# Side-chain recognition between a nanobody and a DNA repair protein

The target is a DNA repair protein from Enterobacterales: MAFPSPARDFVAAPLSIDSLCNIYSPTVYLFRATHSSRLEAIKHGAVLVIDRALTPRDGSIIAAALNGEFQIVRYRTIPRVHLEKLDHPEQRLALTDEEIADNGAGICFGVVTHILNETAPLEQ

The starting binder is a nanobody, numbered sequentially along its chain like the target: EVQLVESGGGLVQAGGSLRLSCVASGITISRLVLAWYRQPPGNERDWVATIFGDRTVYADSVKGRFTVSRDNAKNTLYLQMNSLEPEDTATYYCWDQLYQIWGQGTLVTVSS

Backbone model:
């Protein structure tokens, strides 16, 4: 979510949350975090910026559809493709043989590129 | 003000088809994660399907029978339900992930 000063953004200054997060790209989506992650500094209610055009790499934080829920998890490639809970990497999430064969592409909705935490409400 | 309003429910015979609509106002749906849920009579609300970008995910109980789509020009989410069974009887709700809001629901009754 971007908060540019309206009067000052007219001066060919492209810097805004929208430009920094590449929000105008058709492949970028906003997602509300329903769970926190201490290790990744994600607060409950944060806005996550997710880019569907990116291919996950080992260590990527991704949005994945698991067991009827969208979850934010870590993508791993060694010893073979698997997913981990962000704060509990020892807890591997089971993937079917079909999901492993396509490197998780069928369940990966996109790579998280930015996290916007709200530390204080903007209005009452 | 973000609002979601479902419509299209009704009585349909087993094996039949029905299309539900969810019209959004106060926001543009093209970039939202949107979902359909259903609440069978006397039961808890169950997840049905989710659309996120160009991807859709379905509960096992509806795969192959239900299809989610959206029409960005009409700011409307659809649920096409085919091969309906009596166990599909429920109030169907749409839900928006970013604002965490629900519609009021639309009742679908599937008779045998």
């Amino acid at each position: 979510m971007a908060f540019p000063s309206p009067a000052r953004d007219f001066v060919a200054a492209p810097l805004s949350i929208d430009s920094l997060c590449n929000i105008y790209s058709p492949t970028v989506y906003l997602f509300r975090a329903t769970h926190s992650s201490r290790l990744e500094a994600i607060k409950h209610g944060a806005v996550l910026v997710i880019d569907r055009a990116l291919t996950p790499r080992d260590g990527s934080i991704i949005a994945a559809a698991l067991n009827g829920e969208f979850q934010i998890v870590r993508y791993r490639t060694i010893p073979r493709v698997h997913l981990e809970k962000l704060d509990h990497p020892e807890q591997r999430l089971a993937l079917t043989d079909e999901e492993i064969a396509d490197n998780g592409a069928g369940i990966c909705f996109g790579v998280v590129t930015h996290i916007l935490n709200e530390t204080a409400p903007l209005e009452q | 003000e973000v609002q979601l309003v479902e419509s299209g429910g009704g009585l349909v015979q087993a094996g039949g088809s029905l299309r539900l609509s969810c019209v959004a106002s106060g926001i543009t749906i093209s970039r939202l994660v949107l979902a359909w849920y259903r609440q069978p009579p006397g039961n808890e609300r169950d997840w049905v399907a989710t659309i996120f970008g160009d991807r859709t995910v379905y509960a096992d109980s509806v795969k192959g029978r239900f299809t989610v789509s959206r029409d960005n020009a009409k700011n409307t989410l659809y649920l096409q339900m085919n091969s309906l069974e009596p166990e599909d009887t429920a109030t169907y709700y749409c839900w928006d992930q970013l604002y965490q809001i629900w519609g009021q629901g639309t009742l679908v009754t599937v008779s045998s």

Nothing here is measured in a laboratory; every structure and every outcome is a computed prediction.

## CDR2 and the target's Phe70 and Phe109

The V57L variant is predicted to bind the target better than the starting design. In the binder's CDR2, Val57 rests on the target's Phe109, whereas Leu57 lies against the target's Glu69 and Phe70. Leucine reaches one carbon farther, which probably gives it a better nonpolar fit along this strand. A backbone hydrogen bond also appears between the binder's Arg31 and the target's Leu30. This variant becomes the best design so far.

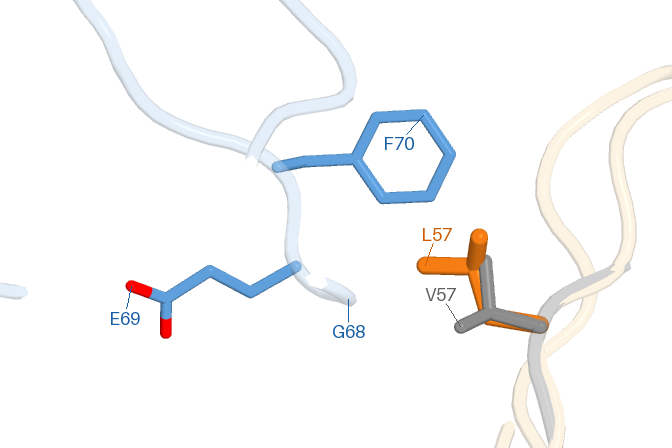
V57L near the target's Gly68, Glu69 and Phe70, with the old side chain in gray, the new one in orange and target residues in blue. Only one of the repeated predictions is pictured each time, with dashes for its possible hydrogen bonds; a bond that most other predictions lack is treated as absent in the text.

Predicted binding with F52Y and L57V together worsens. The binder's Phe52 touches a hydrophobic patch formed by the target's Tyr29, Phe31, Ile50, Phe70 and Phe109. Tyr52 keeps only the last two, and the restored Val57 finds no steady partner. A hydroxyl may be awkward in so nonpolar a setting, but the variant also undoes the previous gain, so tyrosine's own effect is unknown. Neither substitution is kept.

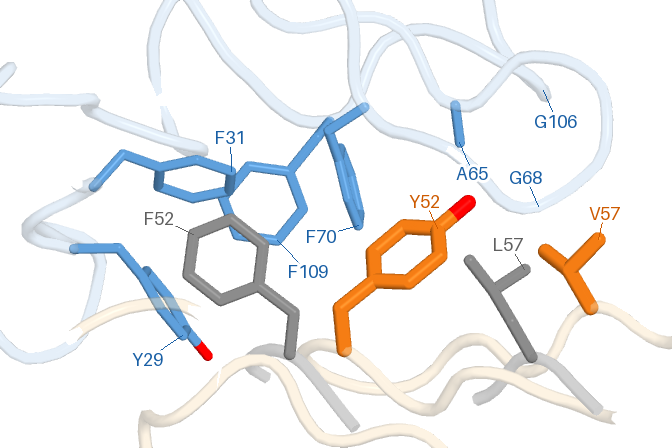
F52Y and L57V, with target residues including Tyr29, Phe31, Phe70 and Phe109.

The affinity conferred by R55Q is expected to roughly equal that of the best design so far. Arg55, in CDR2, lies on the target's Phe70 and Phe109 and hydrogen-bonds to the backbone of Cys108, but it brings a positive charge close to the target's Arg52. Gln55 retains both ring contacts while shedding the bond and the charge. The lost attraction and the relieved repulsion may cancel, and arginine stays.

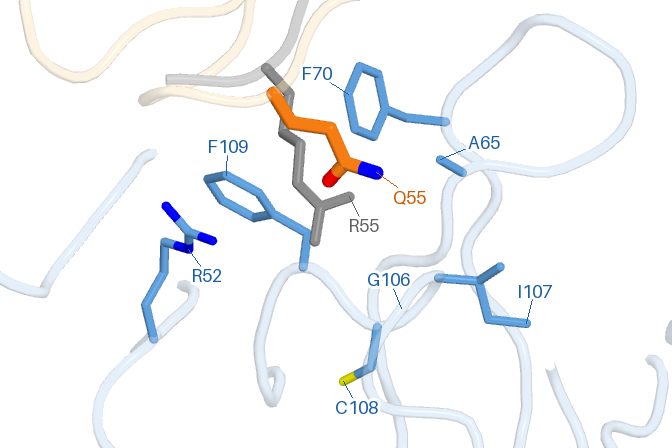
R55Q beside the target's Arg52, Phe70, Cys108 and Phe109.

## CDR3 and the margins of the aromatic patch

The Q97W variant is modelled as a far worse binder than the best design so far. Gln97, in CDR3, sits against the target's Phe31 and Arg32 and forms a hydrogen bond with the Arg32 backbone. Trp97 still touches Phe31 but leaves Arg32 for Glu69 and Phe70, and several contacts elsewhere disappear. The bulky ring apparently cannot replace a slim amide that meets the target's main chain. Glutamine is retained.

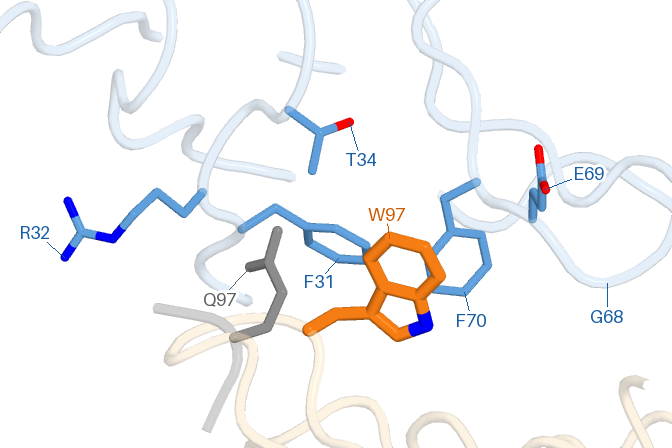
Q97W with the target's Phe31, Arg32, Glu69 and Phe70.

Computed binding with R55M and L57S falls, and the pair is dropped. Met55 gives up arginine's backbone hydrogen bond and its contact with the target's Phe70, settling against Ile107, Cys108 and Phe109. Ser57 only grazes the target's Gly68, leaving behind leucine's contacts with Glu69 and Phe70. Both positions thus withdraw from Phe70, a plausible cause, although their shares in the loss cannot be separated.

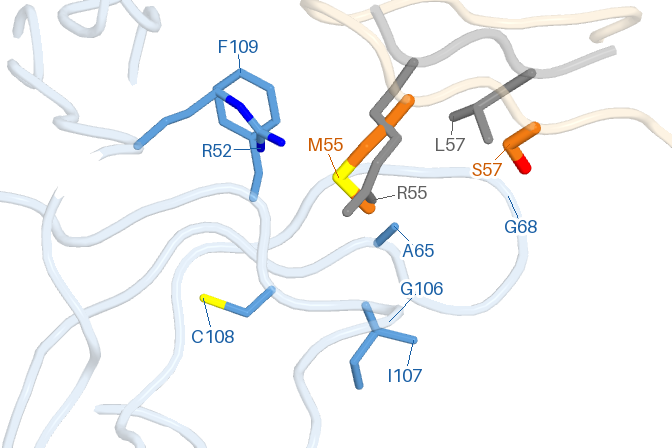
R55M and L57S near the target's Gly68, Ile107, Cys108 and Phe109.

The predicted affinity with T50F about matches that of the best design so far. Thr50, in CDR2, already touches the target's Phe70, and Phe50 adds Gly68. Meanwhile the binder's nearby Phe52 loses the target's Phe31 and Ile50, as other contacts form around it. The larger side chain seems to redistribute the packing without a net gain, so threonine remains.

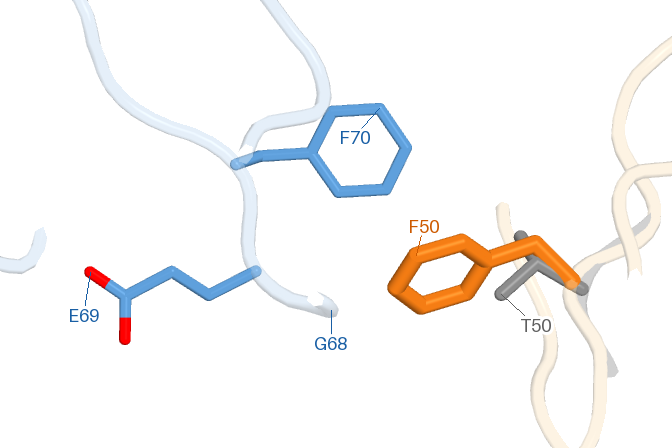
T50F beside the target's Gly68, Glu69 and Phe70, with the old binder laid onto the new pose.

The variant combining L32Y and G53Y is expected to bind less well than the best design so far. In CDR1, Leu32 only brushes the target's Leu30, and Tyr32 has no lasting contact. In CDR2, Tyr53 leans on the target's Tyr29, which glycine hardly reaches. However, the binder's Phe52 loses that same ring, and its Arg31 loses backbone bonds to the target's Ile23 and Leu30. One or both tyrosines may displace useful neighbors, and neither is adopted.

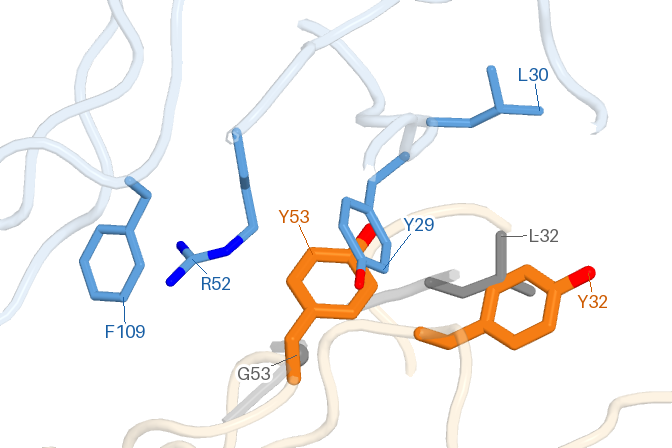
L32Y and G53Y with the target's Tyr29, Leu30, Arg52 and Phe109.

Predicted binding with Q97E worsens sharply. The complex can no longer be modelled with confidence, so no new contacts can be described. Glutamate has nearly the shape of glutamine, but it is charged and cannot donate a hydrogen bond. Together with the tryptophan result, this suggests that the binder needs a neutral amide at the target's Arg32 backbone, despite that residue's positive side chain. Gln97 stays.

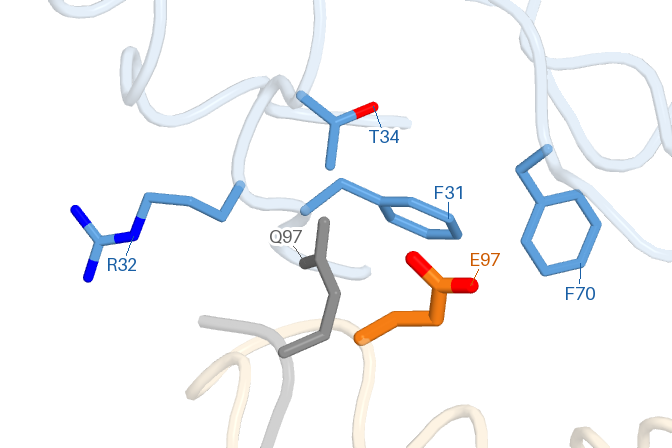
Q97E and the target's Phe31, Arg32, Thr34 and Phe70.

The computed affinity with Q97E and Q100G trails far behind that of the best design so far. Again, no reliable binding arrangement emerges. Gln100, in CDR3, has only glancing contact with the target's Arg32 and Thr34 beforehand. Since Q97E alone causes a large loss, the variant shows only that glycine at position 100 does not rescue it. Both glutamines are kept.

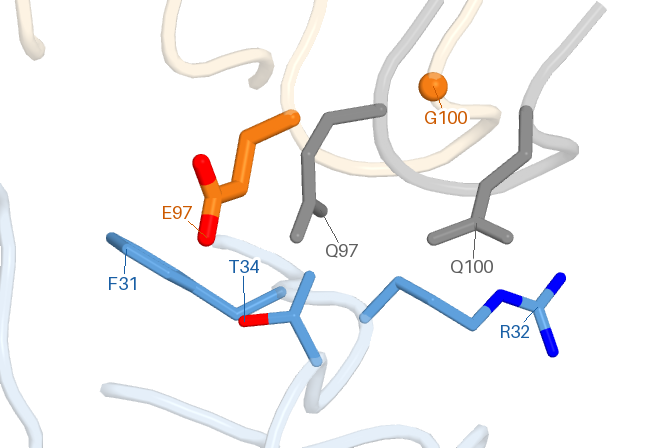
Q97E and Q100G with the target's Phe31, Arg32 and Thr34.

The L57H variant is predicted to be a weaker binder than the best design so far. His57 abandons the target's Glu69 and Phe70, touching Ala65 and hydrogen-bonding to the Gly106 backbone instead. The binder's Arg55 also slips off Phe70. The new polar bond apparently does not repay the lost packing, and leucine, the only residue tried at position 57 that reaches Phe70, remains.

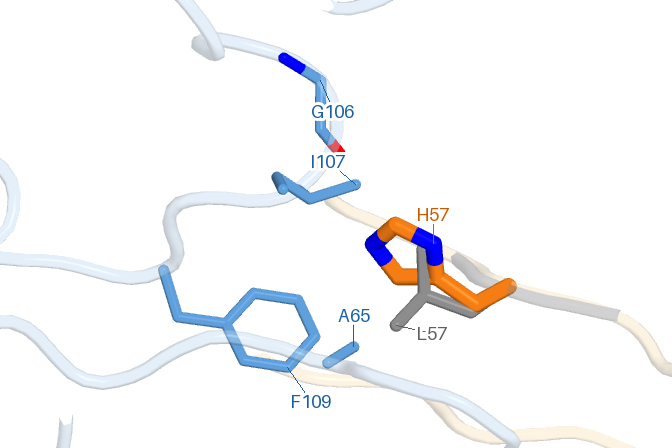
L57H near the target's Ala65, Gly106, Ile107 and Phe109, with the old binder laid onto the new pose.

## The nonpolar face of the target's strands

Modelled binding with F52W and R55F improves. Trp52 keeps all of phenylalanine's partners on the target and extends to Ala63. Phe55 surrenders arginine's backbone bond but removes the like charge beside the target's Arg52, now lying against that residue as well as Ala65, Phe70, Ile107, Cys108 and Phe109. Broader coverage of a largely hydrophobic surface probably explains the gain, though neither substitution can be credited alone. Both enter the best design so far.

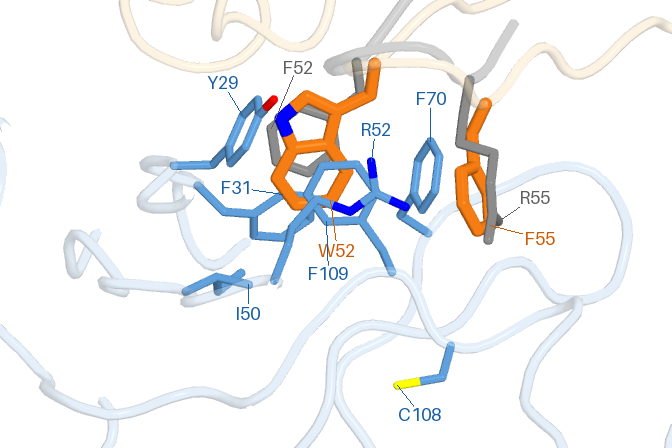
F52W and R55F among the target's Tyr29, Phe31, Ile50, Arg52, Phe70, Cys108 and Phe109.

The affinity conferred by F55S is predicted to fall below that of the best design so far. Of the broad surface that Phe55 covers, Ser55 keeps only a faint touch on the target's Arg52. The binder's Trp52 also loses the target's Phe31 and Ile50. Serine is as uncharged as phenylalanine, so the ring appears to contribute through its own packing, and perhaps by bracing the tryptophan. Phe55 is retained.

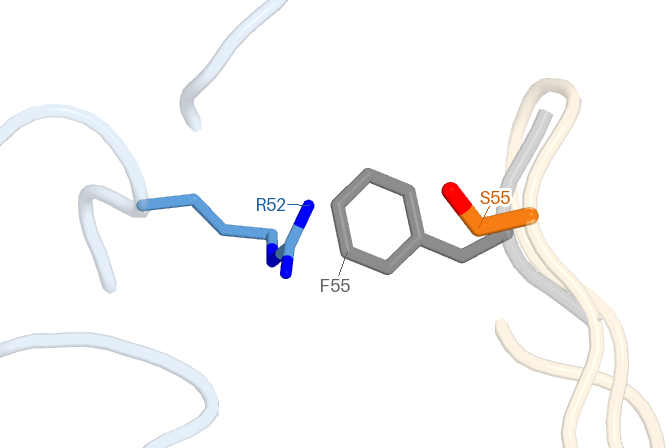
F55S beside the target's Arg52, with the old binder laid onto the new pose.

The V33L variant is computed to be a far better binder than the best design so far. Val33, in CDR1, touches only the target's Phe31, while Leu33 spans Phe31 and Phe70. In CDR3, the binder's Leu98 trades the target's Val47 for Phe31, and Gln100 settles against the target's Arg32. The longer side chain probably fills a space between the two rings and helps seat CDR3. Leu33 is carried forward.

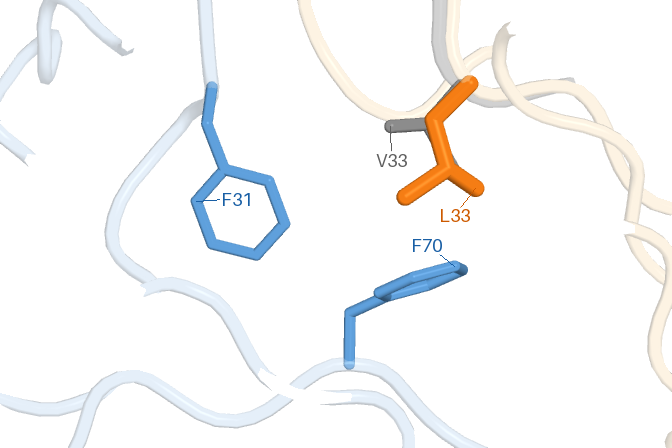
V33L with the target's Phe31 and Phe70.

Expected binding with T50S and G53P declines. Ser50 lacks threonine's methyl group and no longer holds contact with the target's Phe70. Pro53 presses on the target's Tyr29 and Phe109 more than glycine does, but proline also restricts the backbone of CDR2. Either the lost packing or the stiffer loop could be responsible, and both substitutions are set aside.

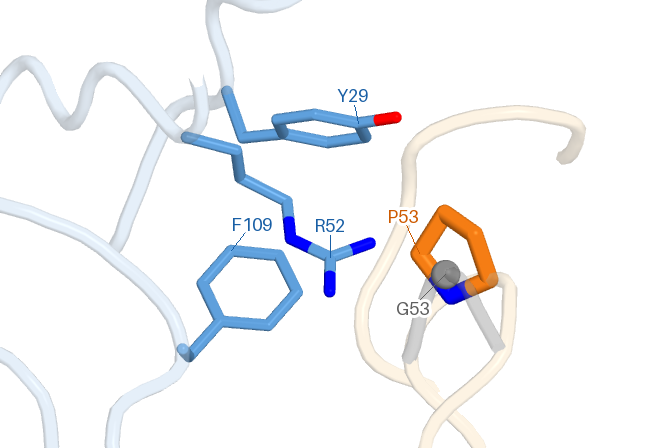
The G53P substitution near the target's Tyr29, Arg52 and Phe109.

## Arg31 and the target's backbone from Ile23 to Val28

The predicted affinity with R31I and D54F lies far below that of the best design so far. Arg31, in CDR1, hydrogen-bonds to the target's backbone at Ile23, Ser25 and Val28 while resting on Pro26 and Tyr29. Ile31 has no polar group to make these bonds and merely skims Val28, Tyr29 and Leu30. In CDR2, Phe54 forfeits the salt bridge from Asp54 to the target's Arg52 and gains no steady contact. Two polar anchors vanish together, so the loss cannot be apportioned. Neither change is kept.

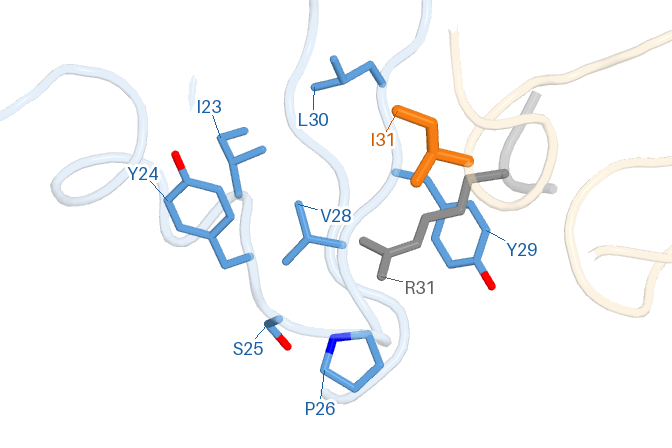
The R31I substitution beside the target's segment from Ile23 to Leu30.

The R31N variant is also predicted to bind more weakly than the best design so far. Asn31 touches the target's Tyr29 but makes none of arginine's bonds to the loop backbone. Asparagine can donate hydrogen bonds, yet it is probably too short to deliver them here, whereas arginine carries several donors at the end of a long, flexible chain. Arg31 stays.

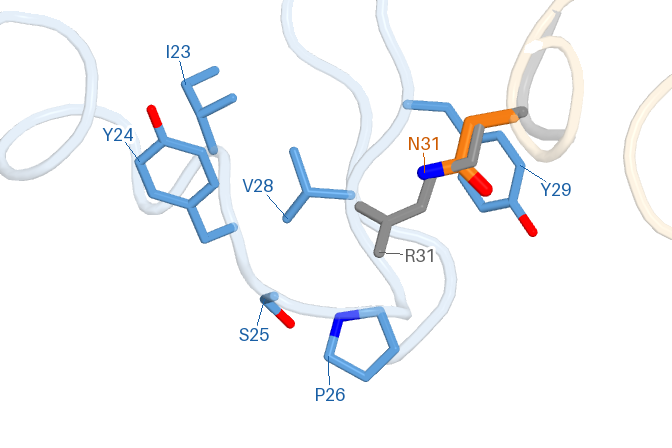
R31N with the target's Ile23, Ser25, Pro26, Val28 and Tyr29.

Computed binding with R31W worsens. Trp31 preserves the packing against the target's Pro26 and Tyr29, but the bonds to Ile23, Ser25 and Val28 are gone. Because the packing partners are unchanged, the comparison points to those hydrogen bonds as arginine's particular contribution. Arginine is again retained.

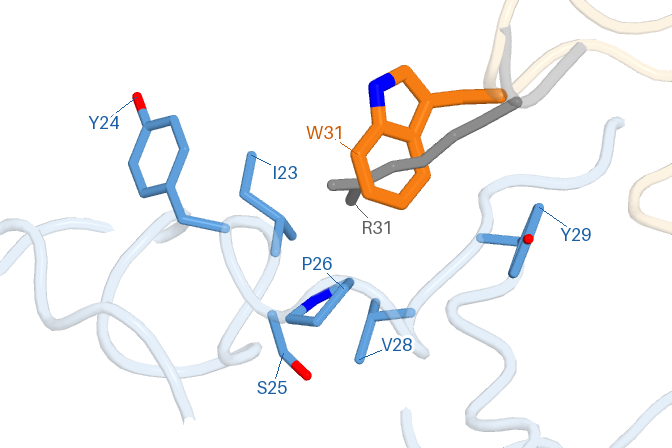
R31W with the target's Ile23, Ser25, Pro26, Val28 and Tyr29.

## CDR2 beside the target's Tyr29 and Gly106

The affinity conferred by G53E is modelled as about level with that of the best design so far. Where glycine scarcely meets the target, Glu53 hydrogen-bonds to Tyr29 and packs against that residue and Phe109. At the same time, the binder's Trp52 loses the target's Tyr29, Ile50 and Ala63. The gain at one position seems to be paid for at the next, and Gly53 remains.

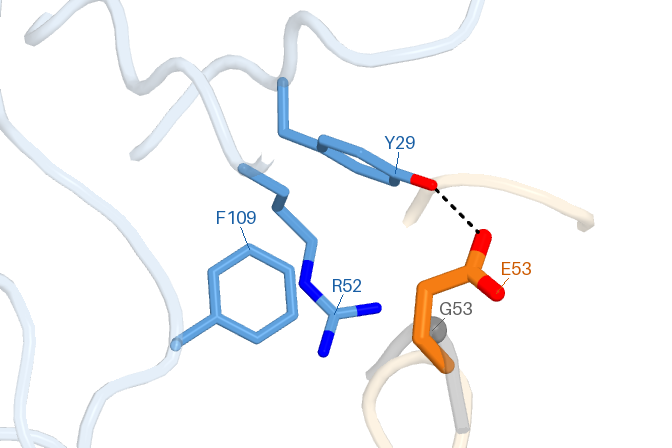
G53E near the target's Tyr29, Arg52 and Phe109.

The F55Y variant is expected to bind about as well as the best design so far. Tyr55 keeps phenylalanine's contacts with the target's Arg52, Ala65, Phe70, Gly106, Ile107 and Phe109, and adds hydrogen bonds to the backbone of Gly106 and Cys108. These bonds may only offset the cost of taking the hydroxyl out of water. Phe55 is kept.

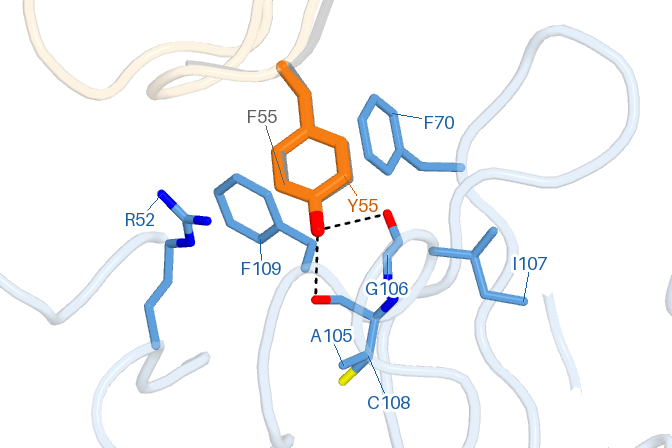
F55Y among the target's Arg52, Phe70, Gly106, Ile107, Cys108 and Phe109.

## The interface as a whole

The best design overall carries V33L, F52W, R55F and V57L. It is predicted to bind far better than the starting nanobody, with a confidently modelled interface.

Its sequence is: EVQLVESGGGLVQAGGSLRLSCVASGITISRLLLAWYRQPPGNERDWVATIWGDFTLYADSVKGRFTVSRDNAKNTLYLQMNSLEPEDTATYYCWDQLYQIWGQGTLVTVSS

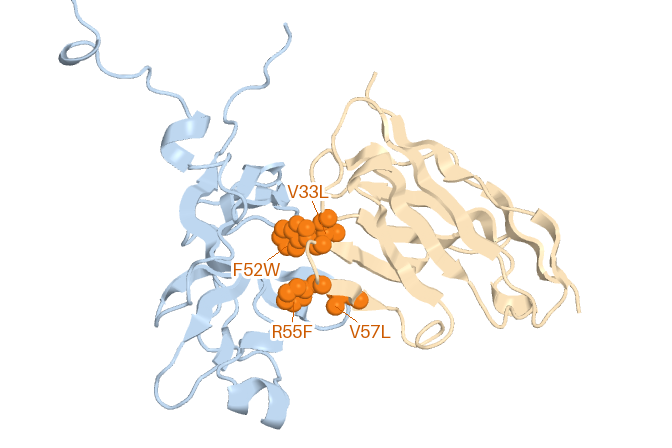
The final complex, with the target in pale blue, the binder in pale orange and the side chains that differ from the start as orange spheres.

The predictions favor close nonpolar coverage of the target's Tyr29, Phe31, Phe70 and Phe109. On the binder, this means leucine at positions 33 and 57, where valine appears too short, and tryptophan at 52 paired with phenylalanine at 55, where tyrosine does about as well. All of these touch the target's Phe70, as does the binder's Thr50.

Around this core, the predictions favor specific polar side chains. The binder's Arg31 supplies long-reaching hydrogen bonds to the target's loop backbone, and Gln97 supplies a neutral amide at the Arg32 backbone, beside a main-chain bond from the binder's Leu98. The binder's Asp54 pairs with the target's Arg52, although its value is never tested alone.

The changes to avoid, by these predictions, are replacing the binder's Arg31, placing an acid or a bulky ring at 97, shrinking 55 to serine and putting histidine at 57. Larger side chains at 50 and 53 bring no computed advantage. An added contact seems worthwhile only when it does not cost the interface another that matters as much.